Substitutions in a nanobody designed against bacterial 3-beta hydroxysteroid dehydrogenase

The target was a bacterial 3-beta hydroxysteroid dehydrogenase.

Target sequence: MGRLDNKVAVVSGGANGIGRAVCSRFVEEGAKVIIADVKEETGNEFVSEIGGAASFYKLDVRNKEEWAQLAAHTFALHGKFDILVNNAGILSTTNRQSIEHVDIDQWRAVQSVNVEGVFLGCQTAVLSMKEAGGSIINMSSVAGLIASPGIVAYGASKGAVRQLTKSVAVDCARKGYKIRCNSIHPGYIETELGRDSMNLGGGDPEENYRSRIALTPMGEAGAPTDIANAALFLASSEAKHVTGAELVVDGGLTAV

Starting nanobody (the binder), numbered sequentially rather than by an antibody scheme: QVQLQESGGGLVQAGGSLRLSCAASGSDFRIEGFGWYRQAPGKEREFVAGIDDNGIIGYADSVKGRFTISRDNDTVYLQMNSLKPEDTAVYYCAAVALDRSGGITPSVYWGQGTQVTVSS

Here is the predicted structure of the unmutated complex.
């Protein structure tokens, strides 16, 4: 029997990267999974790969109506809504993001996806889960814990997600809702977003990688499956007393 | 407000078939999907099958391959084949709609239920 048997999970940004690994890991553990993403072609290909326990739903996380429709769809298709992973996020739409250079349109684009998208997801999840309970997992970053001066819009957004997680957790607990809410804080993970963040300033990609990994005590980037395993724990009944927590998965980066 | 009326229940021998139907009515609502649930004596209500507005279908593992959900406008059906004594329950039709009177939330509206009894 799997650790998520009979659970129904929604994973935003689930078509690739960390979200894809989370979807796969949850299916392996017995969940029904809705892969929620704007990338319809990629998402449908992924459903074909992992089979009948997964389905795709087109979701722009910035759209309140689409969140409500997704929740209704989840209830109609599976009869419940147990787990939300707020994983959708963007690093940048264009150039360098140091405080001197980030423009207001780039700033707003990042916040609308990374902060407002998580806010709408949390609101939808609480409204859907307040009777039966559930688990909300918000993808933050080490950039929400420590300084990232080359990506100030992204870092600010992940700090906001960190704080929002605690507020949702405490509010649900005090109201007697059986809803837990936790954040995961990845370090350098081998994904397109991770590689993009390393190379924003230009230069040799291999040297950029080595210099960033040199800061990680374990000496290598994490894999998407490392984050998926953290999400699995937080989604499972093994984490029944874990709420408002920050689960750092960074190879020791922020411990020093 | 959604009003739901089930029909088609009854007594049947093991291995037999029944077809349940459920008609939905109500003013000024938008139904995102329909489902069938059941509740056996002494047990909690459990999901059986569902169909969304786009025709996407989900089944509980215990009925997959034996039950078929379908929809024609505001009527939803459950064809139940190869019935077993453990399928004995009160079957409820459900409609999932968005409640827009406050925050937008999914709500499940329930019918009165229809008894299905499968004798061994």
């Amino acid at each position: 029997m799997g650790r998520l048997d009979n659970k129904v999970a929604v994973v935003s940004g689930g078509a690739n990267g960390i979200g894809r690994a989370v979807c796969s890991r949850f299916v392996e553990e017995g969940a029904k999974v809705i892969i929620a993403d704007v990338k319809e072609e990629t998402g449908n290909e992924f459903v074909s790969e992992i089979g009948g326990a997964a389905s795709f739903y087109k979701l722009d996380v910035r759209n309140k109506e689409e969140w409500a429709q997704l929740a209704a769809h989840t209830f109609a298709l599976h009869g419940k809504f147990d787990i939300l992973v707020n994983n959708a996020g963007i690093l940048s739409t264009t150039n360098r993001q140091s405080i001197e250079h980030v423009d207001i349109d780039q700033w707003r684009a990042v916040q609308s996806v990374n902060v407002e998208g998580v806010f709408l997801g949390c609101q939808t999840a609480v409204l859907s889960m307040k009777e039966a309970g559930g688990s909300i997992i918000n993808m933050s970053s080490v950039a929400g814990l420590i300084a990232s001066p080359g990506i100030v819009a992204y870092g600010a957004s992940k700090g906001a997600v960190r704080q929002l997680t605690k507020s949702v957790a405490v509010d649900c607990a005090r109201k007697g809702y059986k809803i837990r809410c936790n954040s995961i804080h990845p370090g350098y993970i081998e994904t397109e977003l991770g590689r993009d963040s390393m190379n924003l300033g230009g230069g040799d990609p291999e040297e950029n990688y080595r210099s960033r990994i040199a800061l990680t005590p374990m000496g290598e980037a994490g894999a998407p499956t490392d984050i998926a395993n953290a999400a699995l724990f937080l989604a499972s009944s093994e984490a029944k007393h874990v709420t408002g927590a920050e689960l750092v998965v960074d190879g020791g980066l922020t411990a020093v | 407000q959604v009003q739901l009326q089930e029909s088609g229940g009854g007594l049947v021998q093991a291995g037999g078939s029944l077809r349940l139907s459920c008609a939905a009515s109500g003013s000024d609502f938008r139904i995102e999907g329909f489902g069938w649930y059941r509740q056996a004596p002494g047990k909690e209500r459990e999901f059986v099958a569902g169909i969304d507005d786009n025709g996407i279908i989900g089944y509980a593992d215990s009925v997959k391959g034996r039950f078929t959900i379908s929809r024609d406008n505001d009527t939803v059906y459950l064809q139940m084949n190869s019935l077993k004594p453990e399928d004995t329950a009160v079957y409820y039709c459900a409609a999932v709609a968005l409640d827009r009177s406050g925050g937008i939330t999914p709500s499940v509206y329930w019918g009165q239920g229809t008894q299905v009894t499968v004798s061994s």

All structures and binding effects described here were computed by a predictive model, and none was measured experimentally.

Round 1. V96E placed an acid in the binder's CDR3, where valine had packed against target A72, F75 and A76. The variant was a poorer predicted binder, so the starting design remained the template. No reliable pose emerged, probably because this nonpolar helical patch offered the charge no partner.

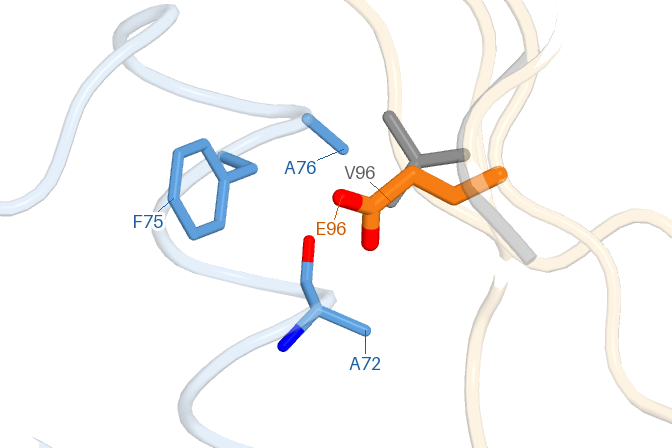
V96E overlaid on the template's pose, with the old side chain gray, the new one orange and target A72, F75 and A76 blue. The close-ups each come from a single predicted structure, whose polar contacts are dashed; only those that persist from model to model count as bonds in the text.

Round 2. V96I added one carbon to the same valine facing target A72, F75 and A76. The substitution was predicted to be beneficial and entered the template. Isoleucine contacted target A72 and F75, while binder I56 gained target H73. A slightly larger hydrophobic group may have filled the space better.

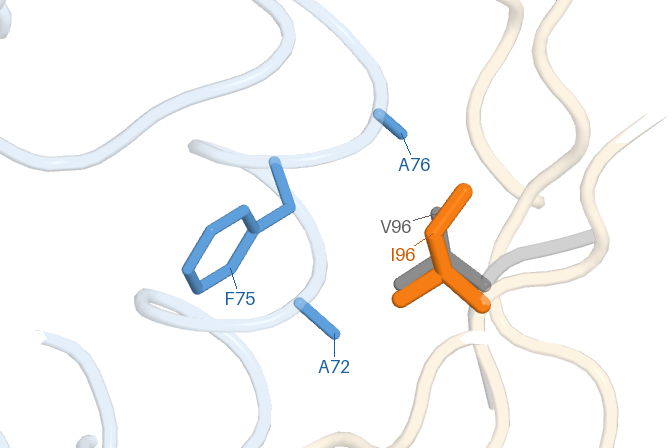
V96I beside target A72, F75 and A76.

Round 3. I96P replaced the isoleucine resting on target A72 and F75. It was predicted to be strongly deleterious and was dropped. The binder could not be placed with confidence; proline, which constrains the backbone and lacks an amide hydrogen, plausibly distorted the base of CDR3.

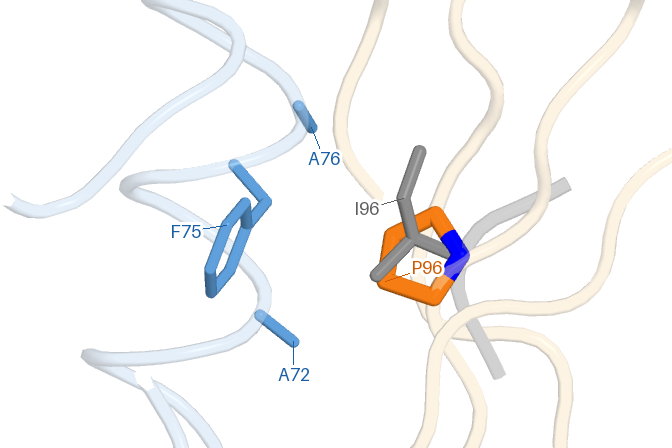
I96P beside target A72, F75 and A76.

Round 4. R30Y changed a CDR1 residue with no stable target contact, and I96V shortened the side chain on target A72 and F75. This far poorer predicted binder was discarded. Its pose was uncertain. Undoing round 2 probably contributed, but R30Y was never tested alone.

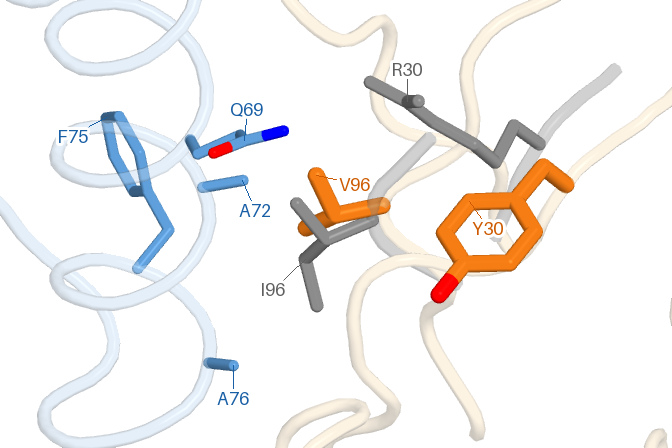
R30Y and I96V overlaid on the template's pose, near target Q69, A72, F75 and A76.

Round 5. I104L altered the branching of a CDR3 residue lying against target K64. The predicted effect was neutral, and the template kept isoleucine. Leucine only grazed target K64 and E65, suggesting that the original contact mattered little at this stage.

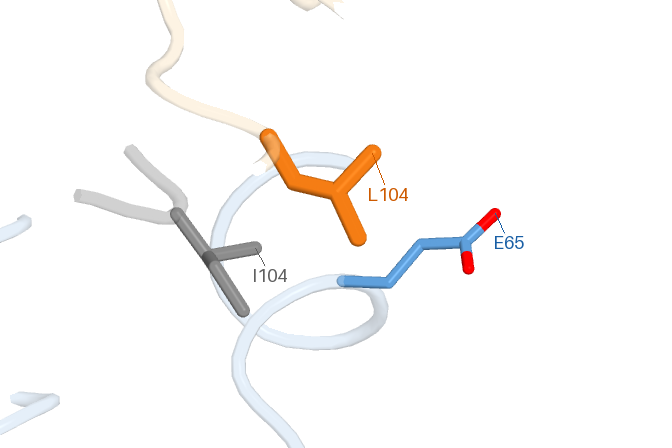
I104L near target E65, with the template overlaid on the variant's pose.

Round 6. G58L added a side chain to a CDR2 glycine that had brushed target L77. The variant was a much poorer predicted binder and was rejected. It yielded no dependable pose, perhaps because leucine did not fit where the two proteins approached closely.

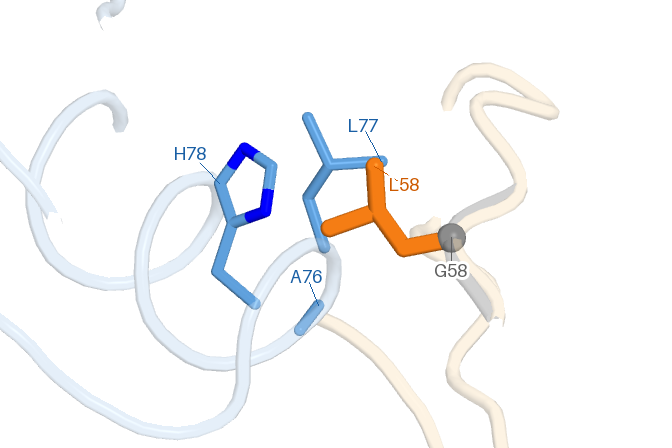
G58L overlaid on the template's pose, beside target A76, L77 and H78.

Round 7. G50D replaced another CDR2 glycine, one in faint contact with target A76. It was predicted to be highly deleterious, so glycine stayed. The complex was not modelled reliably. Crowding was a likely cause, possibly compounded by burial of a charge.

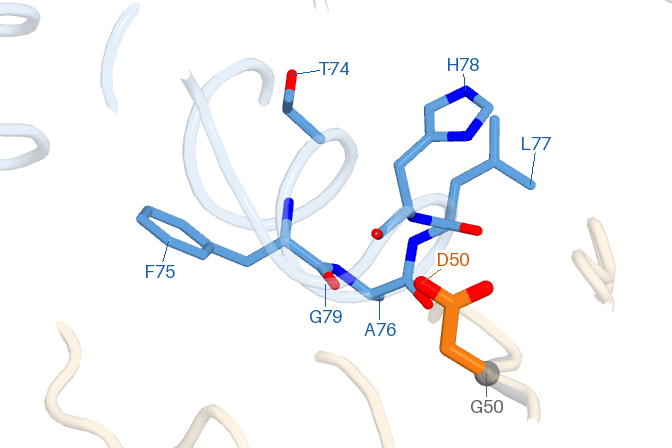
G50D overlaid on the template's pose, alongside target T74 through G79.

Round 8. T105Y enlarged a CDR3 threonine that had rested on target L127. The result was a poorer predicted binder, leaving the template unchanged. Tyrosine lay against target K64 and Q123 instead, and accommodating the ring there may have shifted this version of the loop unfavorably.

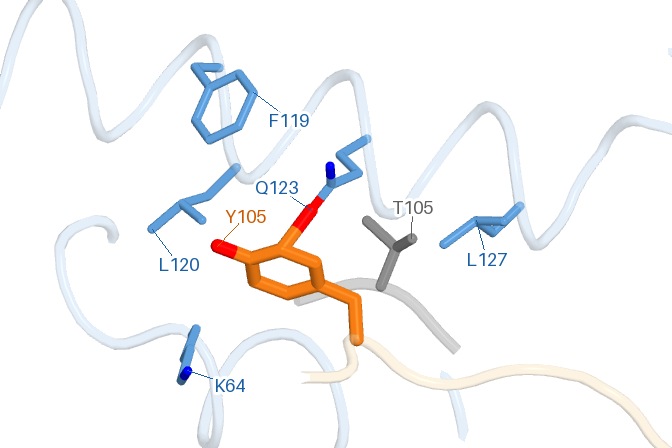
T105Y with target K64, F119, L120, Q123 and L127, the template overlaid on the variant's pose.

Round 9. V108I lengthened a CDR3 residue that had no consistent target contact. The variant was a better predicted binder and became the template. Isoleucine reached target F75, and binder I104 gained target Q123 and L127. The extra carbon probably extended nonpolar packing around the target's aromatic ring.

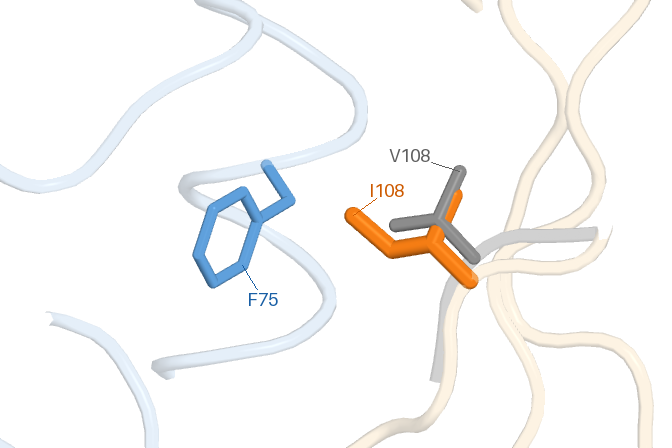
V108I beside target F75.

Round 10. G50V put an uncharged side chain on the glycine skimming target A76. It was predicted to be strongly deleterious and was not kept. No trustworthy pose resulted. With aspartate and valine both disfavored, limited room or a need for glycine's backbone flexibility was a likelier explanation than charge.

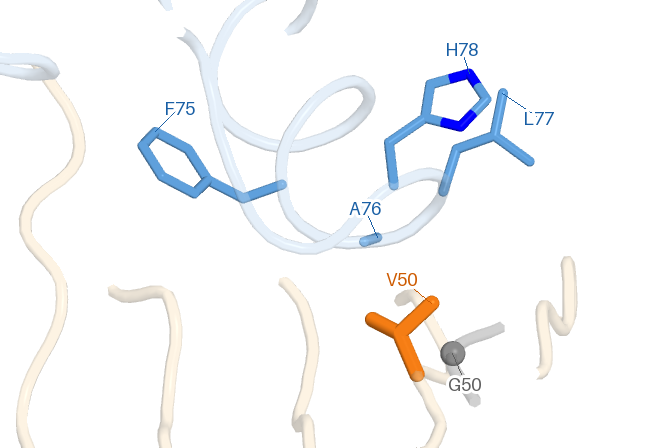
G50V beside target F75, A76, L77 and H78.

Round 11. I104L and T105F were combined, the isoleucine having contacted target K64, Q123 and L127, and the threonine target L127. The pair was predicted to be deleterious and was set aside. Phenylalanine met target Q123 and L127, but leucine held no stable contact. Binder I56 lost target L77, binder I96 lost target A76 (a contact present in this template), and binder P106 exchanged target A72 for A68. This wider rearrangement may have been the cost, though neither substitution was isolated on this template.

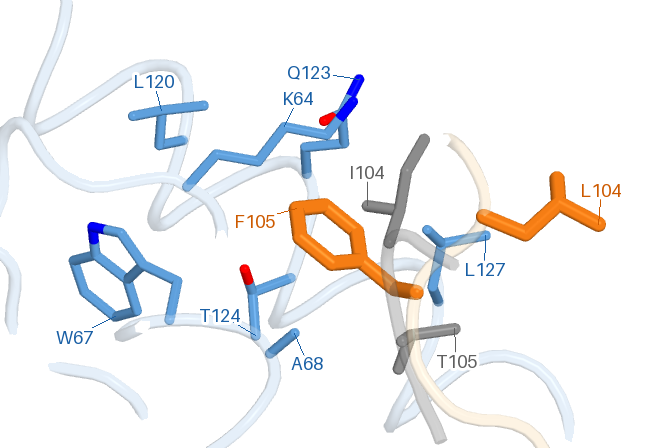
I104L and T105F among target K64, W67, A68, L120, Q123, T124 and L127.

Round 12. N54R replaced a CDR2 asparagine that lacked a persistent target contact. It gave a better predicted binder and was carried forward. Arginine packed against target Y57, presumably because its length bridged the gap and its flat, cationic end suited an aromatic neighbor.

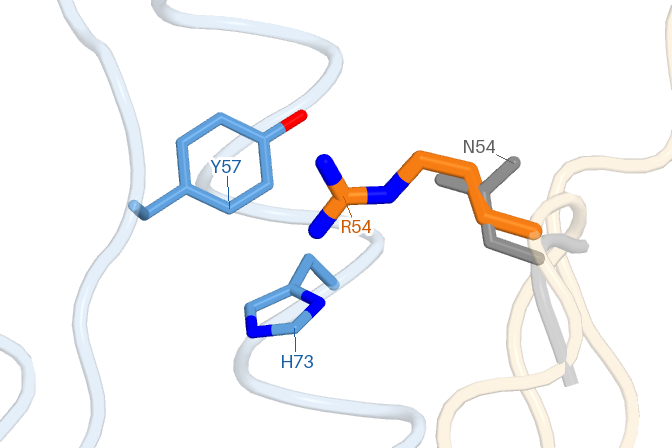
N54R near target Y57 and H73.

Round 13. D28I changed a CDR1 residue without steady target contact, while G103I changed a CDR3 glycine that had lightly touched target A68. Together they were predicted to be beneficial, and both joined the template. Binder I28 still made no steady contact, whereas I103 settled on target Q123 and L127, and binder I104 moved from those residues to target A68. Binder R100 formed a salt bridge with target E65, binder D52 gained target L77, and binder I108 lost target F75. Repacking of CDR3 was a plausible explanation, but the benefit could not be assigned to either substitution alone.

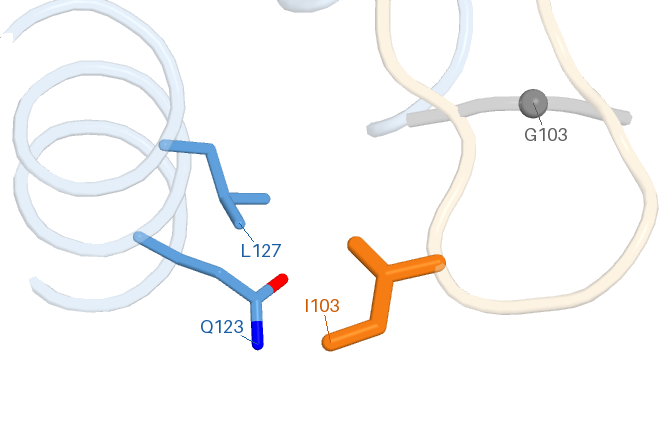
G103I beside target Q123 and L127, with the template overlaid on the variant's pose.

Round 14. P106V replaced the CDR3 proline seated on target A71 and A72. The change was predicted to be neutral, and proline was retained. Valine kept both contacts and added target F75. Binder L98, I104 and I108 gained target Q69, E65 and F75, respectively, while binder I103 lost target L127. Either compact nonpolar residue apparently sufficed, and the added contacts brought no clear advantage.

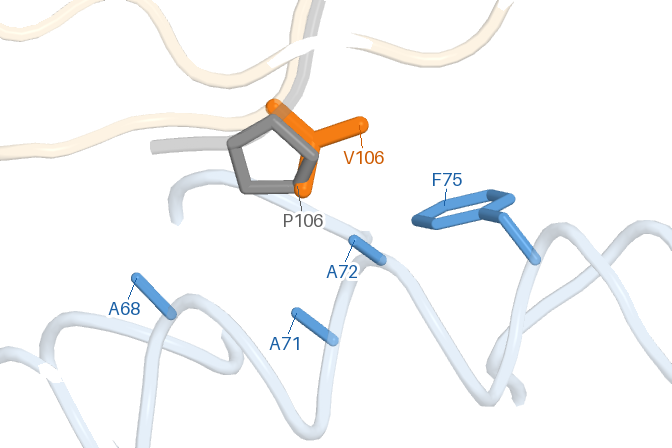
P106V beside target A68, A71, A72 and F75.

Round 15. I57T introduced a polar group at a CDR2 position in marginal contact with target L77. Predicted binding was essentially unchanged, and the template stood. Threonine touched that leucine just as lightly, although binder I56 lost target H73. Position 57 seemed to contribute little directly.

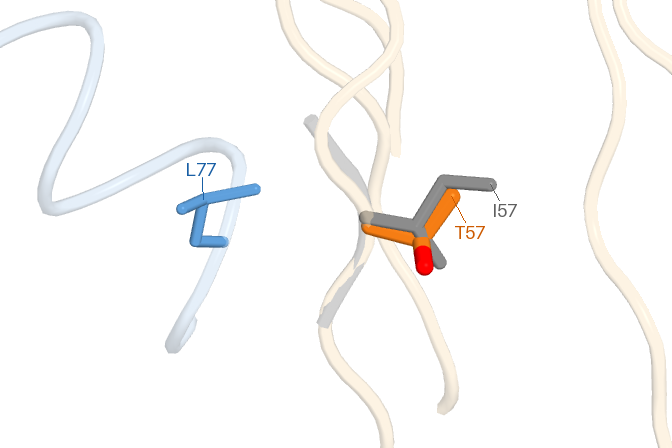
I57T near target L77.

Round 16. I57T was paired with T105Y; the isoleucine had grazed target L77, and the threonine target A68 and L127. The combination was predicted to be neutral and was not adopted. Binder T57 remained marginal, while Y105 packed against target L127 and S128, hydrogen-bonding to both backbones and additionally to S128. Binder I104 gained target K64 and binder P106 gained target A68, but binder I56 and I103 lost target H73 and L127, respectively. Gains and losses may have cancelled, and the contrast with round 8 suggested that tyrosine's effect depended on the surrounding loop.

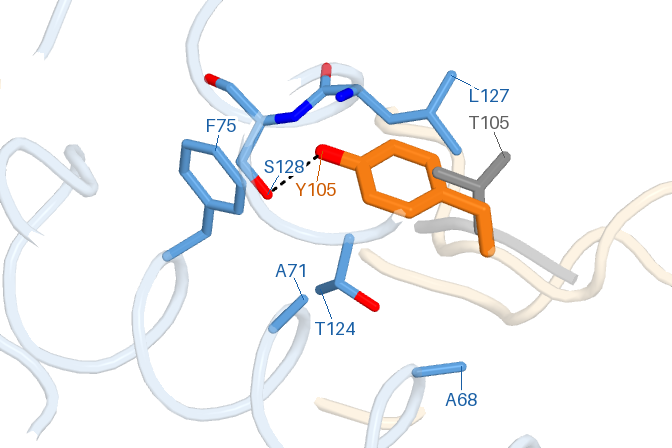
T105Y among target A68, A71, F75, T124, L127 and S128.

The best design was the template from round 13, carrying D28I, N54R, V96I, G103I and V108I. It was a far better predicted binder than the starting nanobody, and its interface was modelled with confidence.

Final sequence: QVQLQESGGGLVQAGGSLRLSCAASGSIFRIEGFGWYRQAPGKEREFVAGIDDRGIIGYADSVKGRFTISRDNDTVYLQMNSLKPEDTAVYYCAAIALDRSGIITPSIYWGQGTQVTVSS

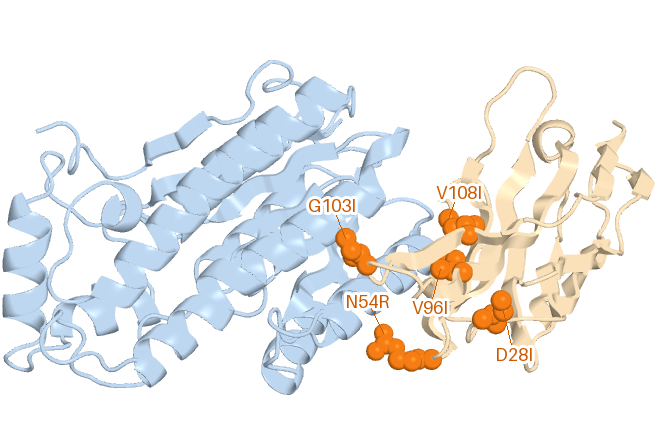
The final complex, with the target pale blue, the binder pale orange and side chains that differ from the start as orange spheres.

Overall, the predictions favored nonpolar coverage of the target's alanine-rich helix. Isoleucine was the best residue tried at binder position 96, against target A72, F75 and A76. Binder L98 and I104 covered target A68, proline or valine at binder position 106 covered target A71 and A72, and binder F47 and I56 met the helix end around target L77. Isoleucine was also preferred at binder position 108, although its contact did not persist, and binder I103, introduced together with I28, extended packing to target Q123 and L127.

Around this core, the favored design used polar side chains: binder R54 lay on target Y57, binder D52 hydrogen-bonded to target H73, and binder R100 and D61 formed salt bridges with target E65 and K32, respectively. Binder K64 left a like charge near target K32, with untested consequences. The predictions favored keeping glycine at binder positions 50 and 58 and avoiding glutamate or proline at 96. No variant with an aromatic residue at binder position 105 improved predicted binding, even when it added hydrogen bonds.